# Fitting a nanobody to the helices of a heme-binding protein

How can a binder cover exposed hydrophobic side chains while satisfying the charged and polar groups beside them? That is the problem posed by this largely helical site on a heme-binding protein from Gammaproteobacteria, where leucine, valine and isoleucine lie among acids, bases and glutamines.

Target sequence: MLNQKIVQQLVYSALDIAGHNNQAIAVSVCDTHGELLAFSRMDNVSVQAGLLAQNKAYTSARDRQPSGNLGAWARETGKDLSYWTDSKITGFKGGVPIQRRGQVIGAIGISGLSEDDDEALAEKVIQLVL

Starting nanobody (VHH): EVQLVESGGGLVKPGGSLRLSCAASGFRLRFFPMAWFRQAPGKEREFVSAIPIIDEEDYADSVKGRFTISRDNAKNSLYLQMNSLRAEDTAVYYCAARDVIGVYKIKIYWGQGTLVTVSS

Residues are numbered sequentially along each chain, not by an antibody scheme. Every structure and binding effect described here is a computational prediction, not a measurement. Each step makes one mutation in the current lead, the best design so far, and is judged against it.

## Contacts from the three binding loops

What does F31Y, an added hydroxyl in CDR1, do to the starting design? It puts the variant far behind in the prediction. F31 rests against the target's Y12, S13 and D16, whereas the tyrosine variant has no reliable placement on the target. The hydroxyl may lack room or a hydrogen-bond partner.

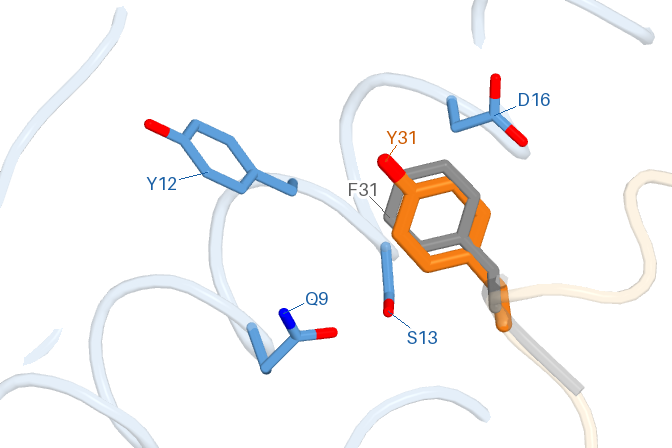
F31Y beside target Q9, Y12, S13 and D16, with the old side chain gray, the new one orange and target residues blue. In every panel, a dashed line is a polar contact in that particular model; the discussion ignores those that don't recur across predictions.

How does V100D, an acid in CDR3, fare beside a target lysine? It is far inferior by the score. The binder's V100 nestles against target K124, Q127 and L128, and with aspartate the modelled complex becomes uncertain. Stripping water from a carboxylate next to leucine probably costs more than pairing with lysine could repay.

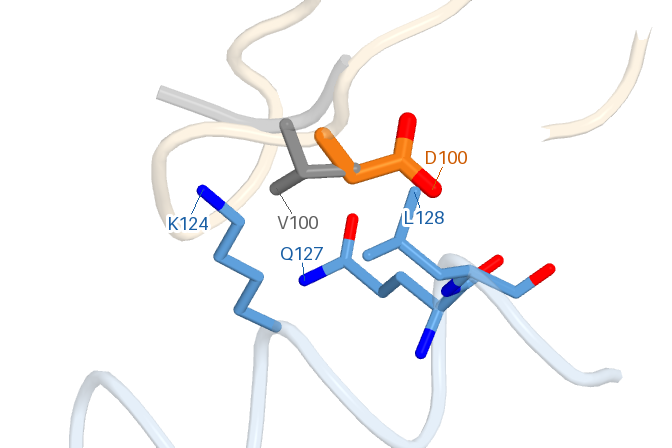
V100D laid onto the earlier design's pose, with target K124, Q127 and L128.

What about V100L, which keeps the position hydrophobic? It comes out far behind. No dependable arrangement replaces valine's contacts with target K124, Q127 and L128. Leucine is longer and branches farther from the backbone, so shape seems to matter as well as hydrophobicity.

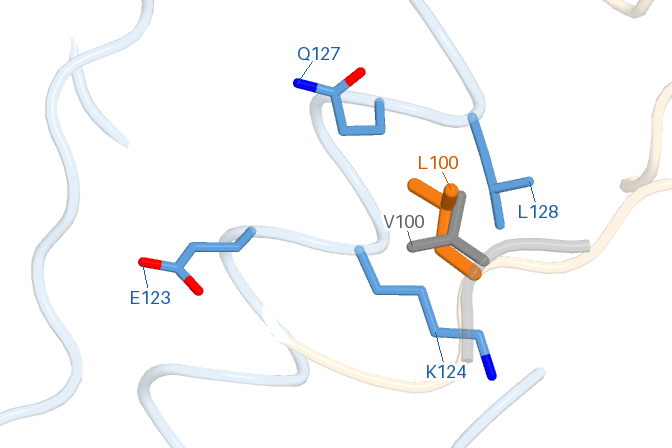
V100L with target E123, K124, Q127 and L128.

And if V100W supplies a broad aromatic ring? The design is far inferior by the score, and its position on the target is unresolved. Tryptophan can bury much more surface than valine, but only where it fits, and the space beside target K124, Q127 and L128 may be too small.

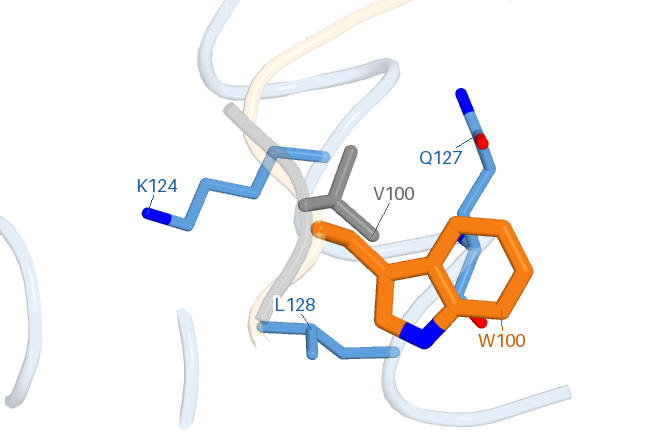
V100W superimposed on the earlier pose, near target K124, Q127 and L128.

Next door in CDR3, what follows when D99E lengthens an acid by one carbon? The variant falls far behind in the prediction. D99 forms a salt bridge with target K124, while the glutamate version cannot be placed with confidence. Since the charge is unchanged, reach or local loop geometry is the likely issue.

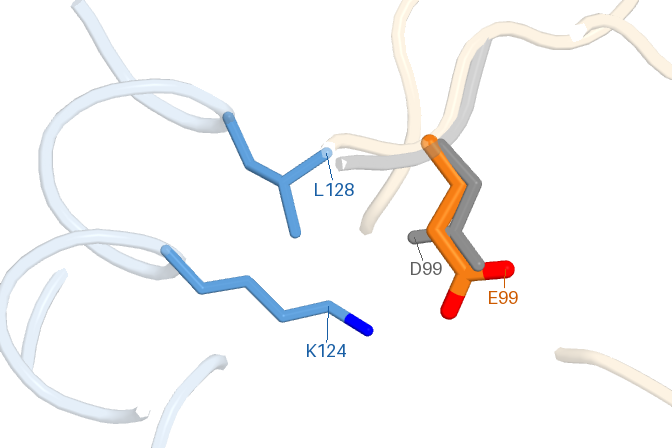
D99E laid onto the earlier pose, with target K124 and L128.

How does CDR2 respond to I54F? The result is far inferior by the score. I54 touches target I6, Q9, V129 and L130, spanning residues from both ends of the chain. Phenylalanine yields no trustworthy complex, perhaps because a flat ring cannot fill this junction as a branched side chain does.

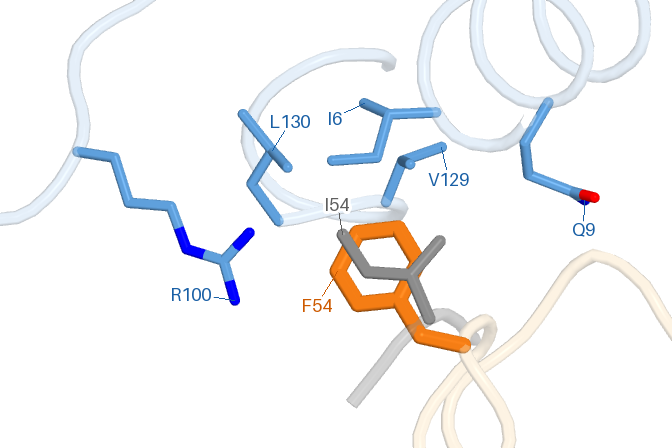
I54F overlaid on the earlier pose, among target I6, Q9, R100, V129 and L130.

What happens when F32V trades a CDR1 ring for a small branched side chain? It comes out far behind. F32 lies against target L128, and with valine the binding geometry is uncertain. Valine may be too short to cover that leucine or to support the surrounding loop.

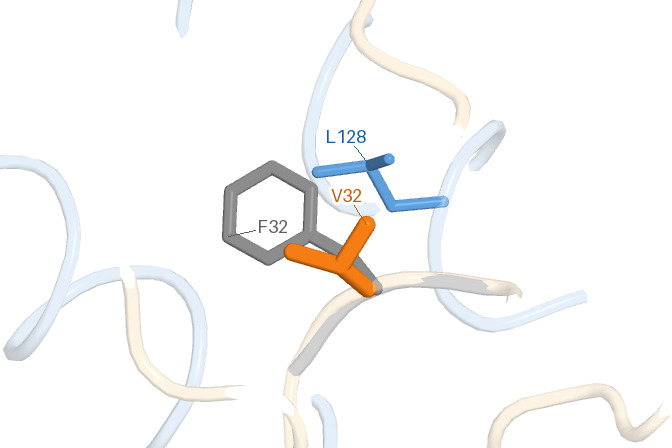
F32V laid onto the earlier pose, beside target L128.

## CDR3 and the helix bearing target E123 and K124

Where does the flexible side chain of V100M leave the design? Far behind the starting sequence, which is still the current lead. Methionine often adapts to irregular surfaces, yet no convincing fit replaces that of valine against target K124, Q127 and L128. This again suggests a need for compactness.

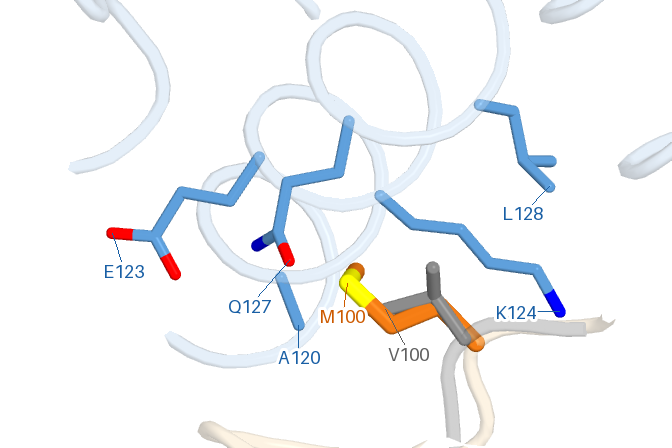
V100M overlaid on the earlier pose, with target A120, E123, K124, Q127 and L128.

What does V103K do by placing a positive charge farther along CDR3? It comes out ahead in the prediction and becomes the current lead. V103 only grazes target E123, whereas lysine lies against that glutamate and forms a salt bridge with it. Length and complementary charge plausibly turn a marginal contact into a useful one.

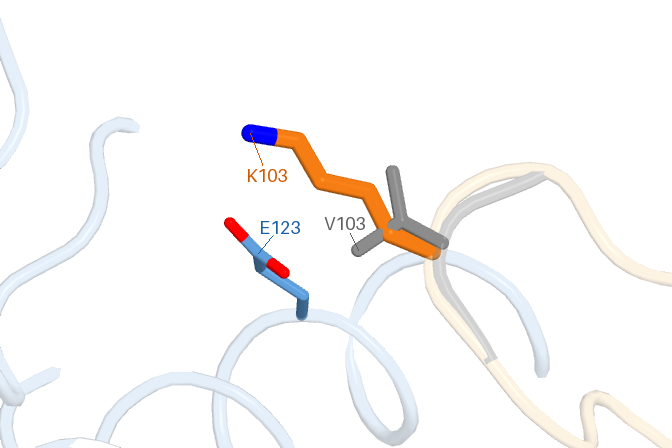
V103K beside target E123.

With K103 in place, how does D99Q, a swap of acid for neutral amide, compare? It is far inferior by the score. Glutamine cannot reproduce the salt bridge from D99 to target K124, and no reliable complex emerges. Both glutamine and glutamate are longer than aspartate, so length could explain both results, with the lost charge a possible further cost here.

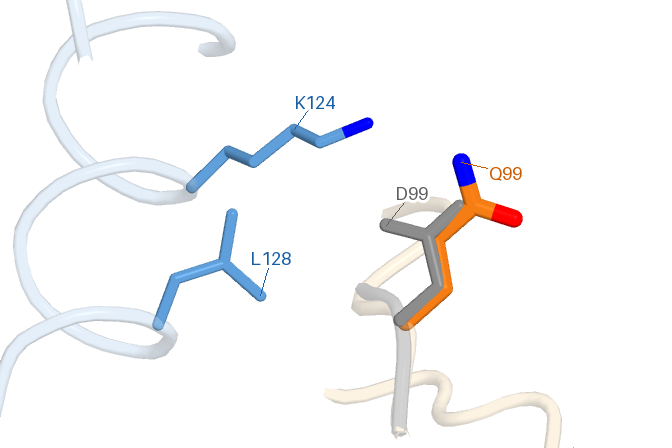
D99Q superimposed on the earlier pose, with target K124 and L128.

## Around target Q127, L128 and V129

What comes of I53L, which moves a methyl branch in CDR2? It is superior by the score and joins K103 in the current lead. Isoleucine and leucine both touch target Q9, L128 and V129, so the contacts do not explain the gain. Leucine may simply fit the same surface more comfortably.

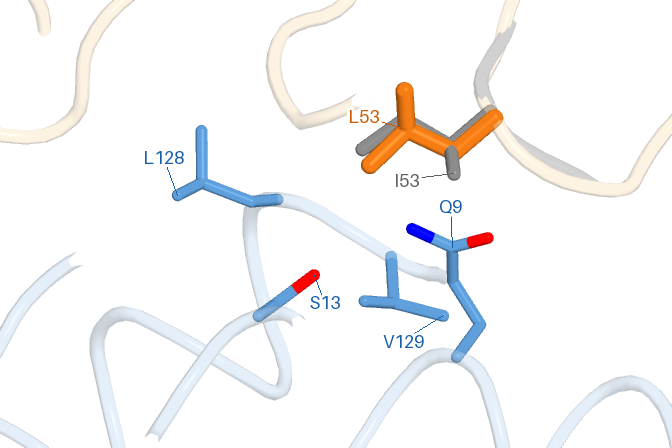
I53L with target Q9, S13, L128 and V129.

What if P33I replaces a CDR1 proline with a larger hydrophobic residue? The design comes out far behind. P33 sits against target L128, but isoleucine meets Q127 instead, and the nanobody shifts. The salt bridge to target D16 passes from binder R28 to R30, while F31 leaves target Y12 and S13 for I17 and H20. Proline's constrained ring may help hold the loop against L128.

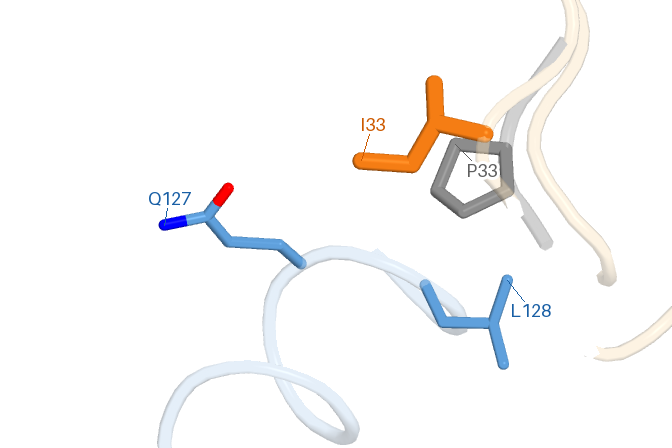
P33I with target Q127 and L128, the old binder laid onto the new pose.

How does I106K, another lysine in CDR3, affect the prediction? It is far inferior by the score, with no dependable placement on the target. I106 makes no consistent target contact, so a lost interaction does not explain this. It might support the loop's own fold in a way that a charged residue cannot.

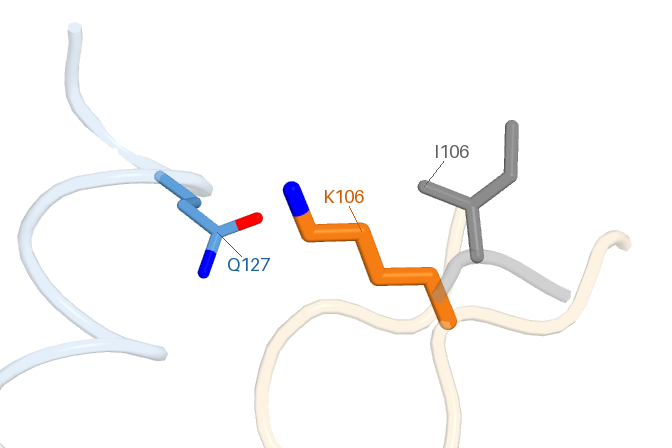
I106K overlaid on the earlier pose, with target Q127.

## CDR1 and CDR3 across the helical face

What is the effect of R28P, which exchanges a CDR1 arginine for proline? It comes out ahead and is carried forward with L53 and K103. R28 forms a salt bridge with target D16, whereas P28 rests against target H20 and binder R30 takes over the bridge. F31 moves from target Y12 and S13 to I17 and H20, and binder D55 loses its salt bridge with target R100.

Proline may favor a loop shape suited to this arrangement. The same changes at R30 and F31 accompany P33I, however, so they do not guarantee a gain.

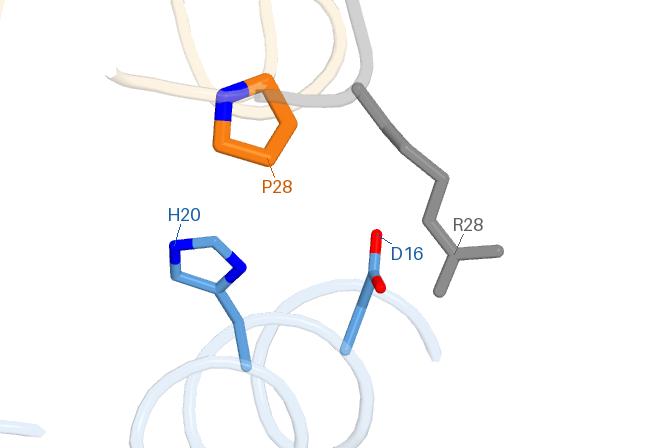
R28P with target D16 and H20.

How does P33I fare now that P28 is present? It is again far inferior by the score. This time isoleucine keeps proline's contact with target L128 and adds Q127. The F31 backbone gains a hydrogen bond to target K124, L53 bonds backbone to backbone with target L128, and D55 regains its bridge to target R100.

In exchange, F32 loses target L128, I54 loses target I6, and R98 loses its hydrogen bond to the backbone of target Q127. Those losses, or the loss of proline's rigidity, apparently outweigh the additions.

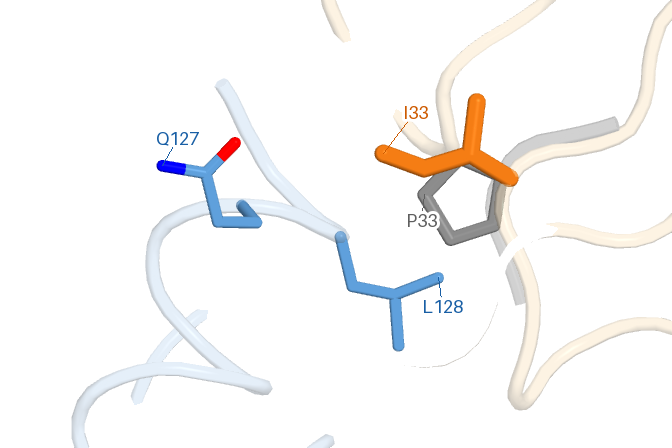
P33I beside target Q127 and L128, with the old binder superimposed on the new pose.

What about V100N, a small, neutral but polar side chain in CDR3? It falls far behind in the prediction. In the current lead, V100 contacts target K124, Q127 and L128, and its backbone makes a hydrogen bond to K124. Asparagine leaves the complex uncertain, suggesting that similar size is insufficient without valine's nonpolar, branched shape.

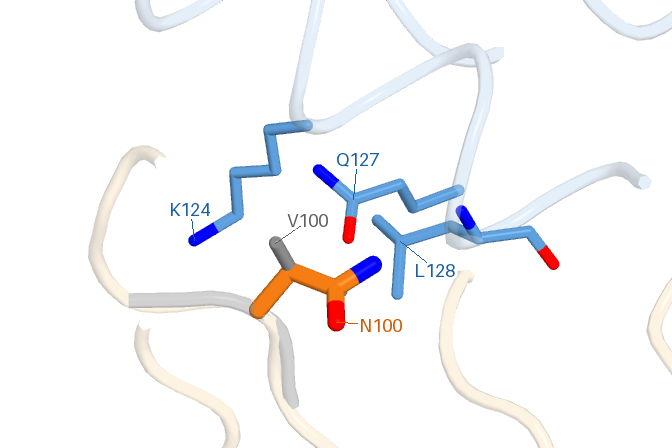
V100N laid onto the earlier pose, with target K124, Q127 and L128.

## The interface as a whole

The best design carries R28P+I53L+V103K. It is far superior to the start by the score, and its interface is predicted with confidence.

Its sequence: EVQLVESGGGLVKPGGSLRLSCAASGFPLRFFPMAWFRQAPGKEREFVSAIPLIDEEDYADSVKGRFTISRDNAKNSLYLQMNSLRAEDTAVYYCAARDVIGKYKIKIYWGQGTLVTVSS

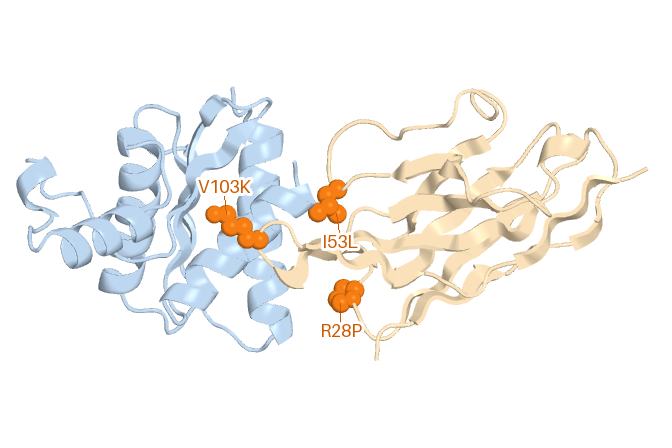
The whole final complex, with the target pale blue, the binder pale orange and the side chains changed by R28P+I53L+V103K as orange spheres.

What does this target want from a binder? The predictions favor closely fitted hydrophobic cover for target L128, supplied by binder F32, P33, L53 and V100, with I54 extending it to target K5, I6 and V129. Among the residues tried, that means an aromatic ring at 32, proline at 33, leucine at 53, isoleucine at 54 and compact valine at 100.

Around this patch, they favor a short acid at binder position 99 for target K124 and lysine at 103 beside target E123, although that lysine keeps only a packing contact in the final model. Binder R98 bonds to the backbone of target Q127, but its contribution is not tested alone. In CDR1, the favored arrangement has proline at 28 against target H20, R30 paired with target D16, and phenylalanine at 31 across target D16, I17 and H20.

The predictions disfavor larger or polar residues at binder position 100, longer ones at 99, a hydroxyl at 31, valine at 32, isoleucine at 33, a ring at 54 and lysine at 106. On this surface, they favor matching each side chain's shape as closely as its chemistry.